# Designing a minibinder against a short chain dehydrogenase

The target is a short chain dehydrogenase from Paenibacillus.

Target sequence: MDEAMMVVSTGHGEAGKNFVDVLLKRGFAVVVLVHSEEEGEQLQSLGAVTVRYIQEMADRNQLPLEFVVKNAFVFENSLPQCCQDIELCRSLCPQQLYVVSSNRAPVGLVYKGLGATYVIHSRSGDVSFLL

Starting binder sequence: MSKKKRKKKKKKFLKKLRYLMKKKGVKFSKKQVDFLTGLAKYFANGELTKEDLKWLKEFAKRRFGKNGKYAEELIDILLS

Folding the sequences together gives this model.
Amino acid sequence: MDEAMMVVSTGHGEAGKNFVDVLLKRGFAVVVLVHSEEEGEQLQSLGAVTVRYIQEMADRNQLPLEFVVKNAFVFENSLPQCCQDIELCRSLCPQQLYVVSSNRAPVGLVYKGLGATYVIHSRSGDVSFLL
Amino acid sequence: MSKKKRKKKKKKFLKKLRYLMKKKGVKFSKKQVDFLTGLAKYFANGELTKEDLKWLKEFAKRRFGKNGKYAEELIDILLS
């Protein structure tokens, strides 16, 4: 069973897309879960990435992934959406669950309370150092 | 809502949380306490809308199991 890196929502700006690009260029298998068709189309232009739409996954009762999720990275769009993304990611049993946020410090306690392993505060959103 | 009013509601929220844990014996998990205290901080900083709080109330009700009713009571302080 092959492992993959998972990115959930690319957040605001280019941080999530840039991270997916870095993952692809380093040779990782990458699955991206997106909320919108626009987001998915932007990611497909980066290369050979597997894109899944979160609404389709929620409709199926099961998540038909053919790989084991190694690390999951949630790029925060909004508090309610990020909480939902964390819940989805936890159901996929990643080894580590990262939340990348541009917000101030209080966000970390909420997301850790929901099960995030680490919450990274970054204005740029660059988390390539985690690789 | 003014920054002063948000801080007052945060104080009421935290006071109620301590009351539930110490006097009523409610056993929140560490993750539940982290969620609740983080929520109060986020609210006090003006980073939550009323709509966000309503959503988070329903989310916490589902996620907190038997403690869901207490999470609702706490979040209602912020909504009041």
């Amino acid at each position: 069973m092959d492992e993959a890196m998972m990115v959930v929502s690319t957040g605001h700006g280019e941080a999530g897309k840039n991270f997916v690009d870095v993952l692809l260029k380093r040779g990782f298998a990458v699955v991206v879960l997106v909320h919108s068709e626009e987001e998915g189309e932007q990611l497909q232009s980066l290369g050979a990435v597997t894109v899944r739409y979160i609404q389709e996954m929620a409709d199926r009762n099961q998540l038909p992934l053919e790989f084991v999720v190694k690390n999951a990275f949630v790029f925060e769009n909004s508090l309610p959406q990020c909480c939902q993304d964390i819940e989805l990611c936890r159901s996929l049993c990643p080894q580590q669950l990262y939340v990348v946020s541009s917000n101030r410090a209080p966000v970390g306690l909420v997301y850790k309370g929901l099960g995030a392993t680490y919450v990274i505060h970054s204005r740029s959103g660059d988390v390539s150092f985690l690789l | 809502m003014s920054k002063k009013k948000r801080k007052k509601k945060k104080k009421k929220f935290l006071k109620k949380l301590r009351y539930l844990m110490k006097k009523k014996g409610v056993k929140f998990s560490k993750k539940q306490v982290d969620f609740l205290t983080g929520l109060a901080k986020y609210f006090a900083n003006g980073e939550l809308t009323k709509e966000d709080l309503k959503w988070l109330k329903e989310f916490a009700k589902r996620r907190f199991g038997k403690n869901g009713k207490y999470a609702e009571e706490l979040i209602d302080i912020l909504l009041s």

All structures and changes in binding described here are computed predictions, and none has been checked by experiment.

## Variant 1

Problem: The binder's Leu56, in helix 3, rests against the target's Leu79. What does tryptophan in place of Leu56 do?

Solution: Predicted binding is weaker, so the starting design remains the baseline. No reliable bound arrangement emerges. The large indole ring may fit poorly where leucine sits.

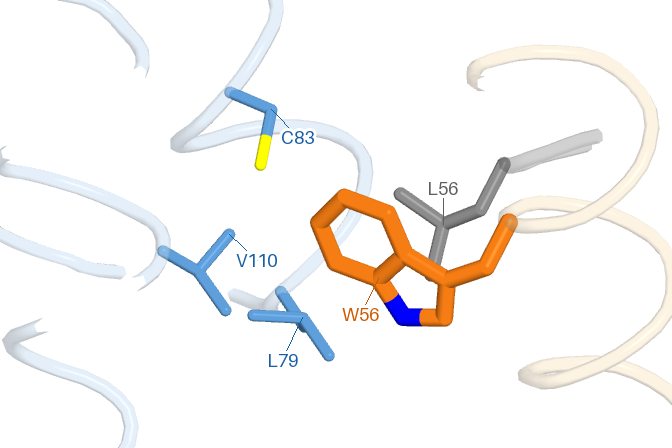
Tryptophan (orange) in place of Leu56 (gray), with the target's Leu79, Cys83 and Val110 in blue. These views use one predicted model apiece and draw its polar contacts as dashes; some don't hold up in repeat predictions, and the text doesn't count them.

## Variant 2

Problem: Trp55, in binder helix 3, lies against the target's Pro80, Cys83 and Gln84. How does phenylalanine in place of Trp55 fare?

Solution: The substitution is predicted to stabilize the complex greatly, and this variant becomes the baseline. Phe55 touches the target's Leu79, Pro80 and Cys83. Elsewhere, binder Tyr42 reaches target Leu109, and binder Arg63 trades a hydrogen bond to the target's Leu114 backbone for packing and a salt bridge with its Glu87. Removing the bulky indole may let the helices settle more comfortably.

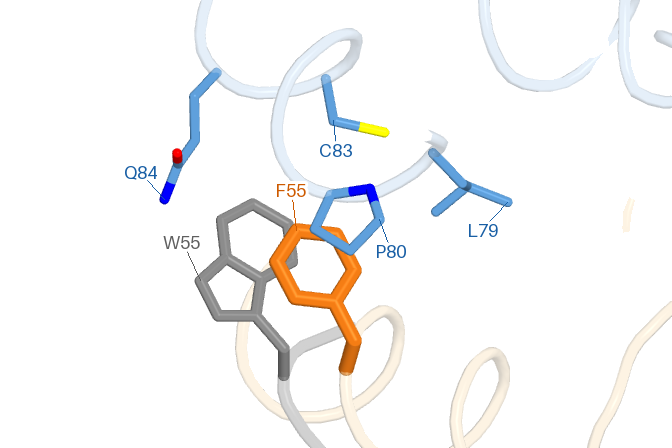
Phenylalanine in place of Trp55, with the target's Leu79, Pro80, Cys83 and Gln84.

## Variant 3

Problem: Arg63, in binder helix 3, now leans on the target's Glu87 and pairs with its charge. What follows from lysine in place of Arg63?

Solution: Predicted binding is essentially unchanged, and the baseline keeps arginine. Lys63 retains the salt bridge without the packing, while binder Glu47 gains contact with target Ala105. Either positive side chain seems to serve about equally well.

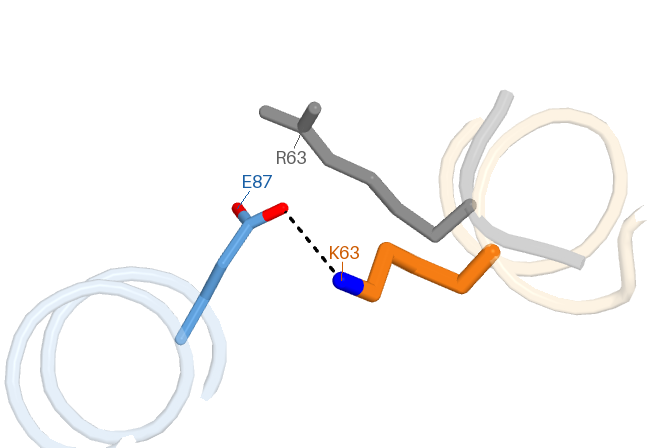
Lysine in place of Arg63, beside the target's Glu87.

## Variant 4

Problem: With that same salt bridge and packing against the target's Glu87 as the starting point, what does histidine in place of Arg63 do?

Solution: Predicted binding is much stronger, and His63 joins Phe55 in the baseline. The histidine hydrogen-bonds to the target's Glu87 and touches both it and Leu114. Its compact, polar ring plausibly suits this border between charged and hydrophobic surface.

Binder Tyr42 also shifts, which may contribute. It gives up hydrogen bonds to the backbone of target Gly108 and Leu109, along with its packing on Leu109. In exchange it meets the target's Leu79 and Ala105 and hydrogen-bonds to Asn103.

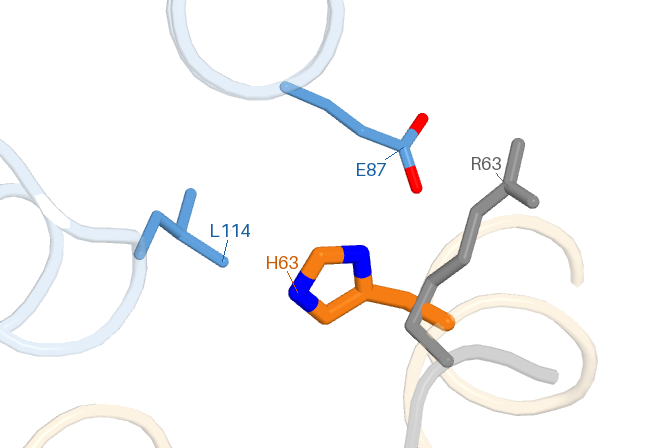
Histidine in place of Arg63, with the target's Glu87 and Leu114.

## Variant 5

Problem: Tyr42, in binder helix 2, touches the target's Leu79, Ala105 and Val107, as well as its hydrogen-bond partner Asn103. What happens with glutamate in place of Tyr42?

Solution: This is predicted to destabilize the complex severely, so tyrosine stays. The binder cannot be placed with confidence. Glutamate probably cannot match the ring's broad packing, and it brings a charge to a largely nonpolar patch.

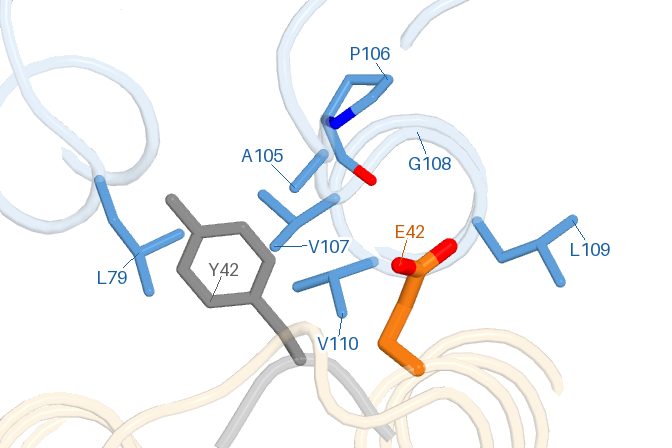
Glutamate in place of Tyr42, with the target's Leu79 and Ala105 through Val110.

## Variant 6

Problem: Phe35, in binder helix 2, sits against the target's Val110 and Leu114. How does valine in place of Phe35 compare?

Solution: Predicted binding is far weaker, and Phe35 is retained. The model finds no dependable pose. Valine is hydrophobic but is likely too short to cover this patch, and its branching near the backbone is less favorable in a helix.

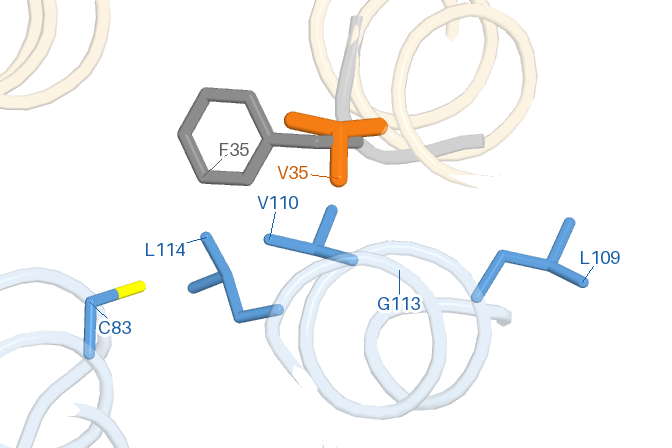
Valine in place of Phe35, with the target's Cys83, Leu109, Val110, Gly113 and Leu114.

## Variant 7

Problem: Arg62, in binder helix 3, forms a salt bridge with the target's Glu87. What is the effect of methionine in place of Arg62?

Solution: A large destabilization is predicted, leaving the baseline as it is. The new contacts are uncertain. Methionine is long and flexible but neutral, so loss of the charge pair is the likely cause.

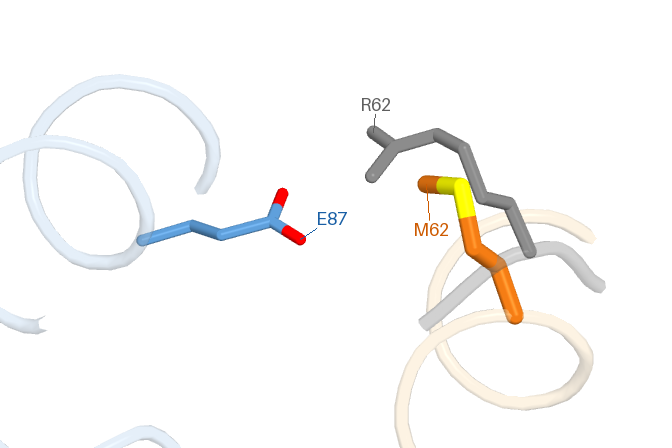
Methionine in place of Arg62, near the target's Glu87.

## Variant 8

Problem: Phe59, in binder helix 3, contacts the target's Cys83, Glu87 and Leu114. What does tyrosine in place of Phe59 do?

Solution: Predicted binding is much weaker, so phenylalanine stays. Tyr59 touches the same residues, so its own contacts do not explain the result. Binder Asp34 loses target Leu109. Binder Tyr42 exchanges its Leu79 contact and Asn103 hydrogen bond on the target for contact with Val110 and hydrogen bonds to the Pro106 and Gly108 backbone. Accommodating the added hydroxyl may push the binder into a poorer position.

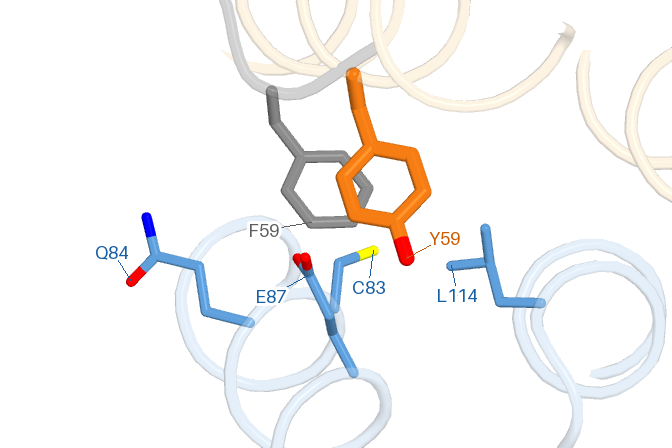
Tyrosine in place of Phe59, with the target's Cys83, Gln84, Glu87 and Leu114.

## Variant 9

Problem: In the current baseline, binder Phe55 touches the target's Pro80 and Gln84. How does leucine in place of Phe55 fare?

Solution: Leucine is predicted to destabilize the complex sharply and is not kept. With no trustworthy pose, contacts offer no explanation. Hydrophobic character alone appears insufficient here.

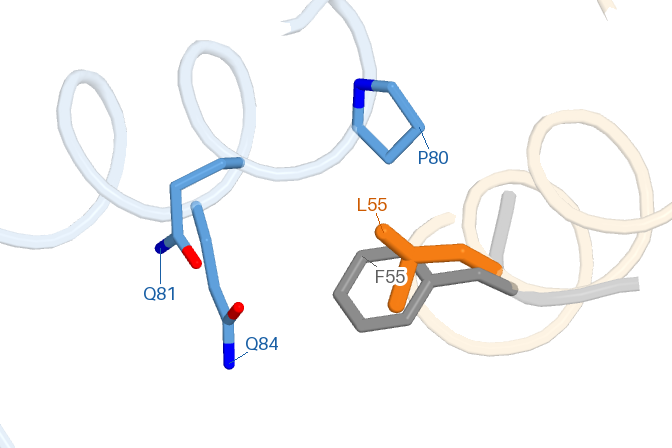
Leucine in place of Phe55, overlaid on the baseline pose with the target's Pro80, Gln81 and Gln84.

## Variant 10

Problem: Gly38, in binder helix 2, only grazes the target's Pro106, Leu109 and Val110. What happens with tryptophan in place of Gly38?

Solution: Predicted binding is far weaker, and glycine remains. No convincing complex is modelled. Glycine's lack of a side chain may let the helix approach the target closely, leaving no room for an indole.

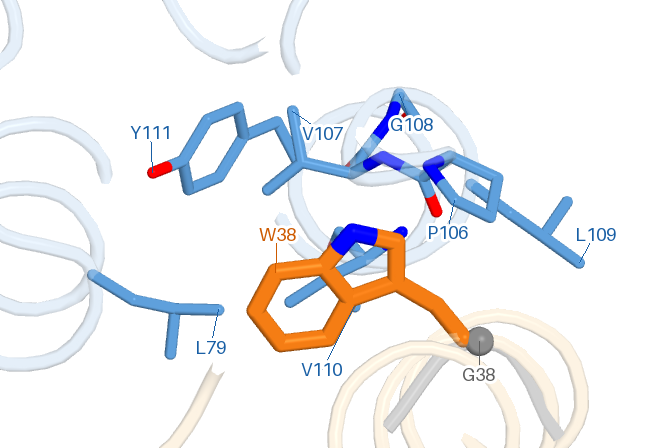
Tryptophan in place of Gly38, overlaid on the baseline pose with the target's Leu79 and Pro106 through Tyr111.

## Variant 11

Problem: Binder Leu56 still rests against the target's Leu79. Does isoleucine in place of Leu56 change anything?

Solution: The complex is predicted to be much less stable, so Leu56 stays. The binder's placement becomes uncertain. Since the two residues are isomers, shape is the likely issue: isoleucine branches closer to the backbone, which can alter packing and suits a helix less well.

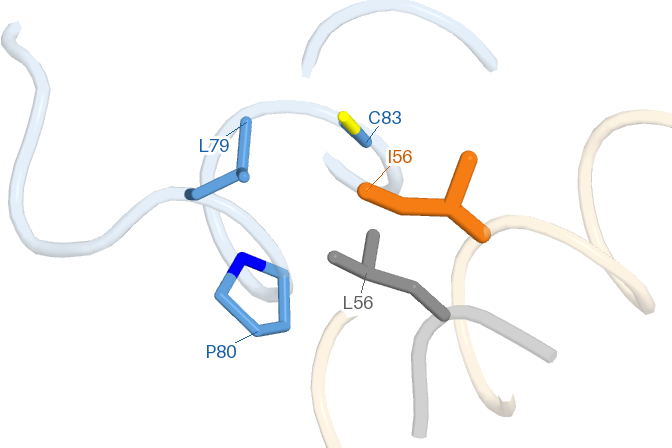
Isoleucine in place of Leu56, with the target's Leu79, Pro80 and Cys83.

## Variant 12

Problem: Asp34, in binder helix 2, touches the target's Leu109. What follows from asparagine in place of Asp34?

Solution: Predicted binding weakens greatly, and the baseline keeps aspartate. No reliable pose results, and the old contact with leucine does not explain why charge should matter. Aspartate might instead help to support the lysine-rich binder's own structure.

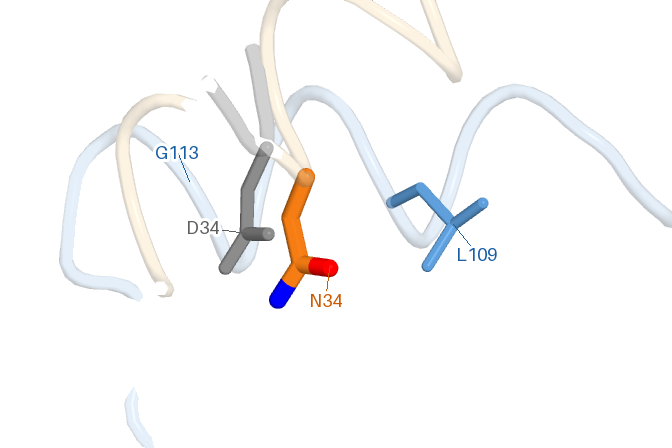
Asparagine in place of Asp34, with the target's Leu109 and Gly113.

## Variant 13

Problem: Asp52, in binder helix 3, lies against the target's Pro80. What does serine in place of Asp52 do?

Solution: It is predicted to destabilize the complex substantially and is dropped. Ser52 only brushes Pro80, binder Asp34 loses target Leu109, and binder Lys31 comes near the target's Arg90, another positive charge. Reduced packing and added repulsion could both contribute.

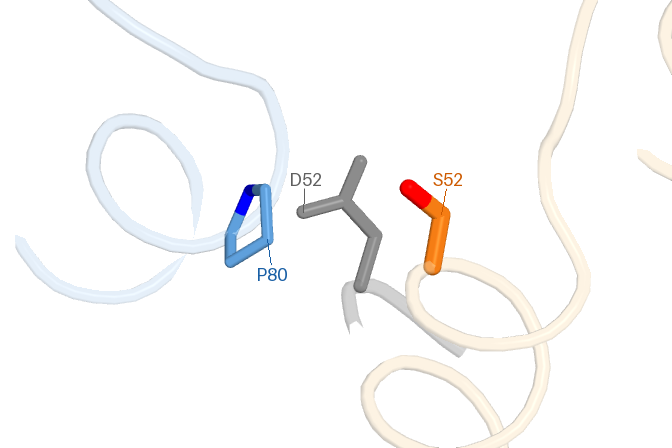
Serine in place of Asp52, beside the target's Pro80.

## Variant 14

Problem: Binder Leu56 makes a hydrophobic contact with the target's Leu79. How does glutamate in place of Leu56 compare?

Solution: Predicted binding is much weaker, and leucine again stays. The bound arrangement is unresolved. Pressing a carboxylate against Leu79 would probably strip it of water without supplying a polar partner.

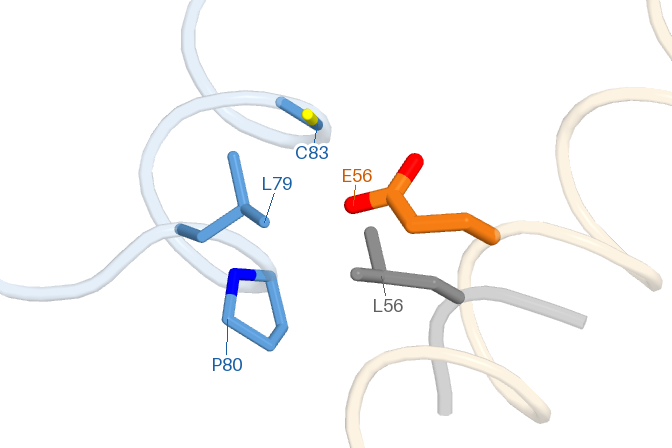
Glutamate in place of Leu56, with the target's Leu79, Pro80 and Cys83.

## Variant 15

Problem: Binder Gly38 makes only glancing contact with the target's Pro106, Leu109 and Val110. What is the effect of isoleucine in place of Gly38?

Solution: The prediction is a strongly destabilized complex, so Gly38 is kept. As with tryptophan, no credible pose appears, suggesting that even a medium-sized side chain crowds this spot.

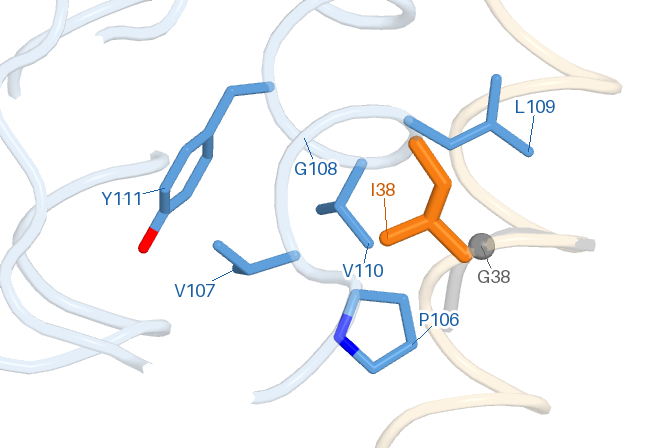
Isoleucine in place of Gly38, overlaid on the baseline pose with the target's Pro106 through Tyr111.

## Variant 16

Problem: Binder Phe55 contacts the target's Pro80 and Gln84. What happens with serine in place of Phe55?

Solution: Predicted binding is stronger, and Ser55 enters the baseline. It keeps the Pro80 contact and loses Gln84, so the contacts do not explain the gain. A small polar residue may suit a partly exposed position, but size alone cannot be the rule, because leucine fares much worse than phenylalanine.

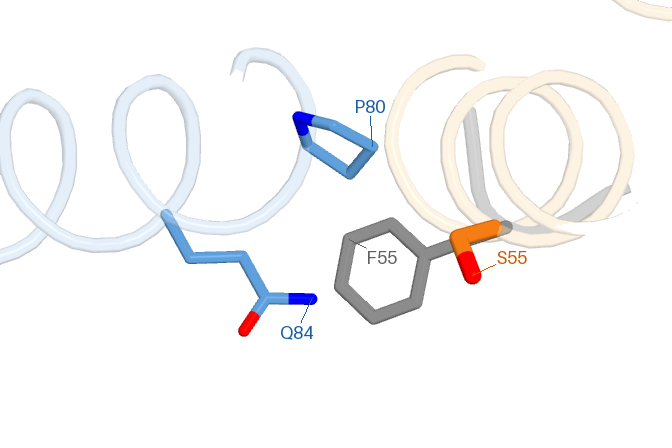
Serine in place of Phe55, with the target's Pro80 and Gln84.

## Variant 17

Problem: Binder Asp52 still touches the target's Pro80. How does isoleucine in place of Asp52 fare?

Solution: Predicted binding is far weaker, and aspartate stays. The model cannot settle on a pose. Taken with the serine result, this suggests that aspartate's charge or shape matters, though the Pro80 contact does not reveal which.

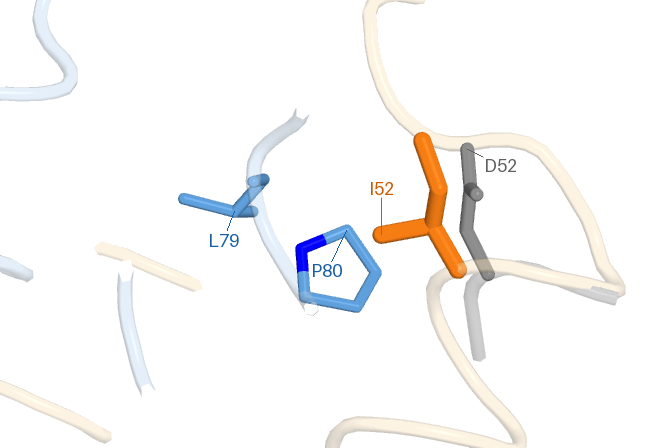
Isoleucine in place of Asp52, overlaid on the baseline pose with the target's Leu79 and Pro80.

## What this target wants from a binder

The best design carries serine in place of Trp55 and histidine in place of Arg63. Its predicted binding is much stronger than that of the starting design, and its interface is modelled with confidence.

Final binder sequence: MSKKKRKKKKKKFLKKLRYLMKKKGVKFSKKQVDFLTGLAKYFANGELTKEDLKSLKEFAKRHFGKNGKYAEELIDILLS

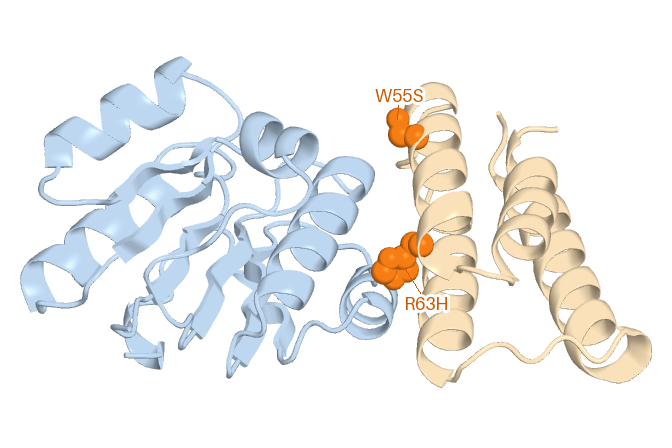
The final complex, with the target pale blue, the binder pale orange and the changed side chains, Ser55 and His63, as orange spheres.

The predictions favor closely fitted hydrophobic packing from binder helices 2 and 3. Phe35 covers the target's Val110 and Leu114, Phe59 meets its Cys83 and Leu114, and Leu56 rests on its Leu79 and Pro80. Binder Tyr42 combines aromatic packing with a hydrogen bond to target Asn103.

At the target's Glu87, they favor a salt bridge from binder Arg62 and a hydrogen bond from His63, whose ring also reaches target Leu114. Elsewhere on the binder, they favor glycine at 38 and aspartate at 34 and 52. Serine is the best residue tried at 55, for reasons that remain unclear.

The predictions argue against bulk at binder position 38, glutamate at 42 or 56, valine at 35, leucine at 55 and loss of the charge at 62. Even conservative substitutions call for care, since tyrosine at 59, isoleucine at 56 and asparagine at 34 each greatly weaken predicted binding.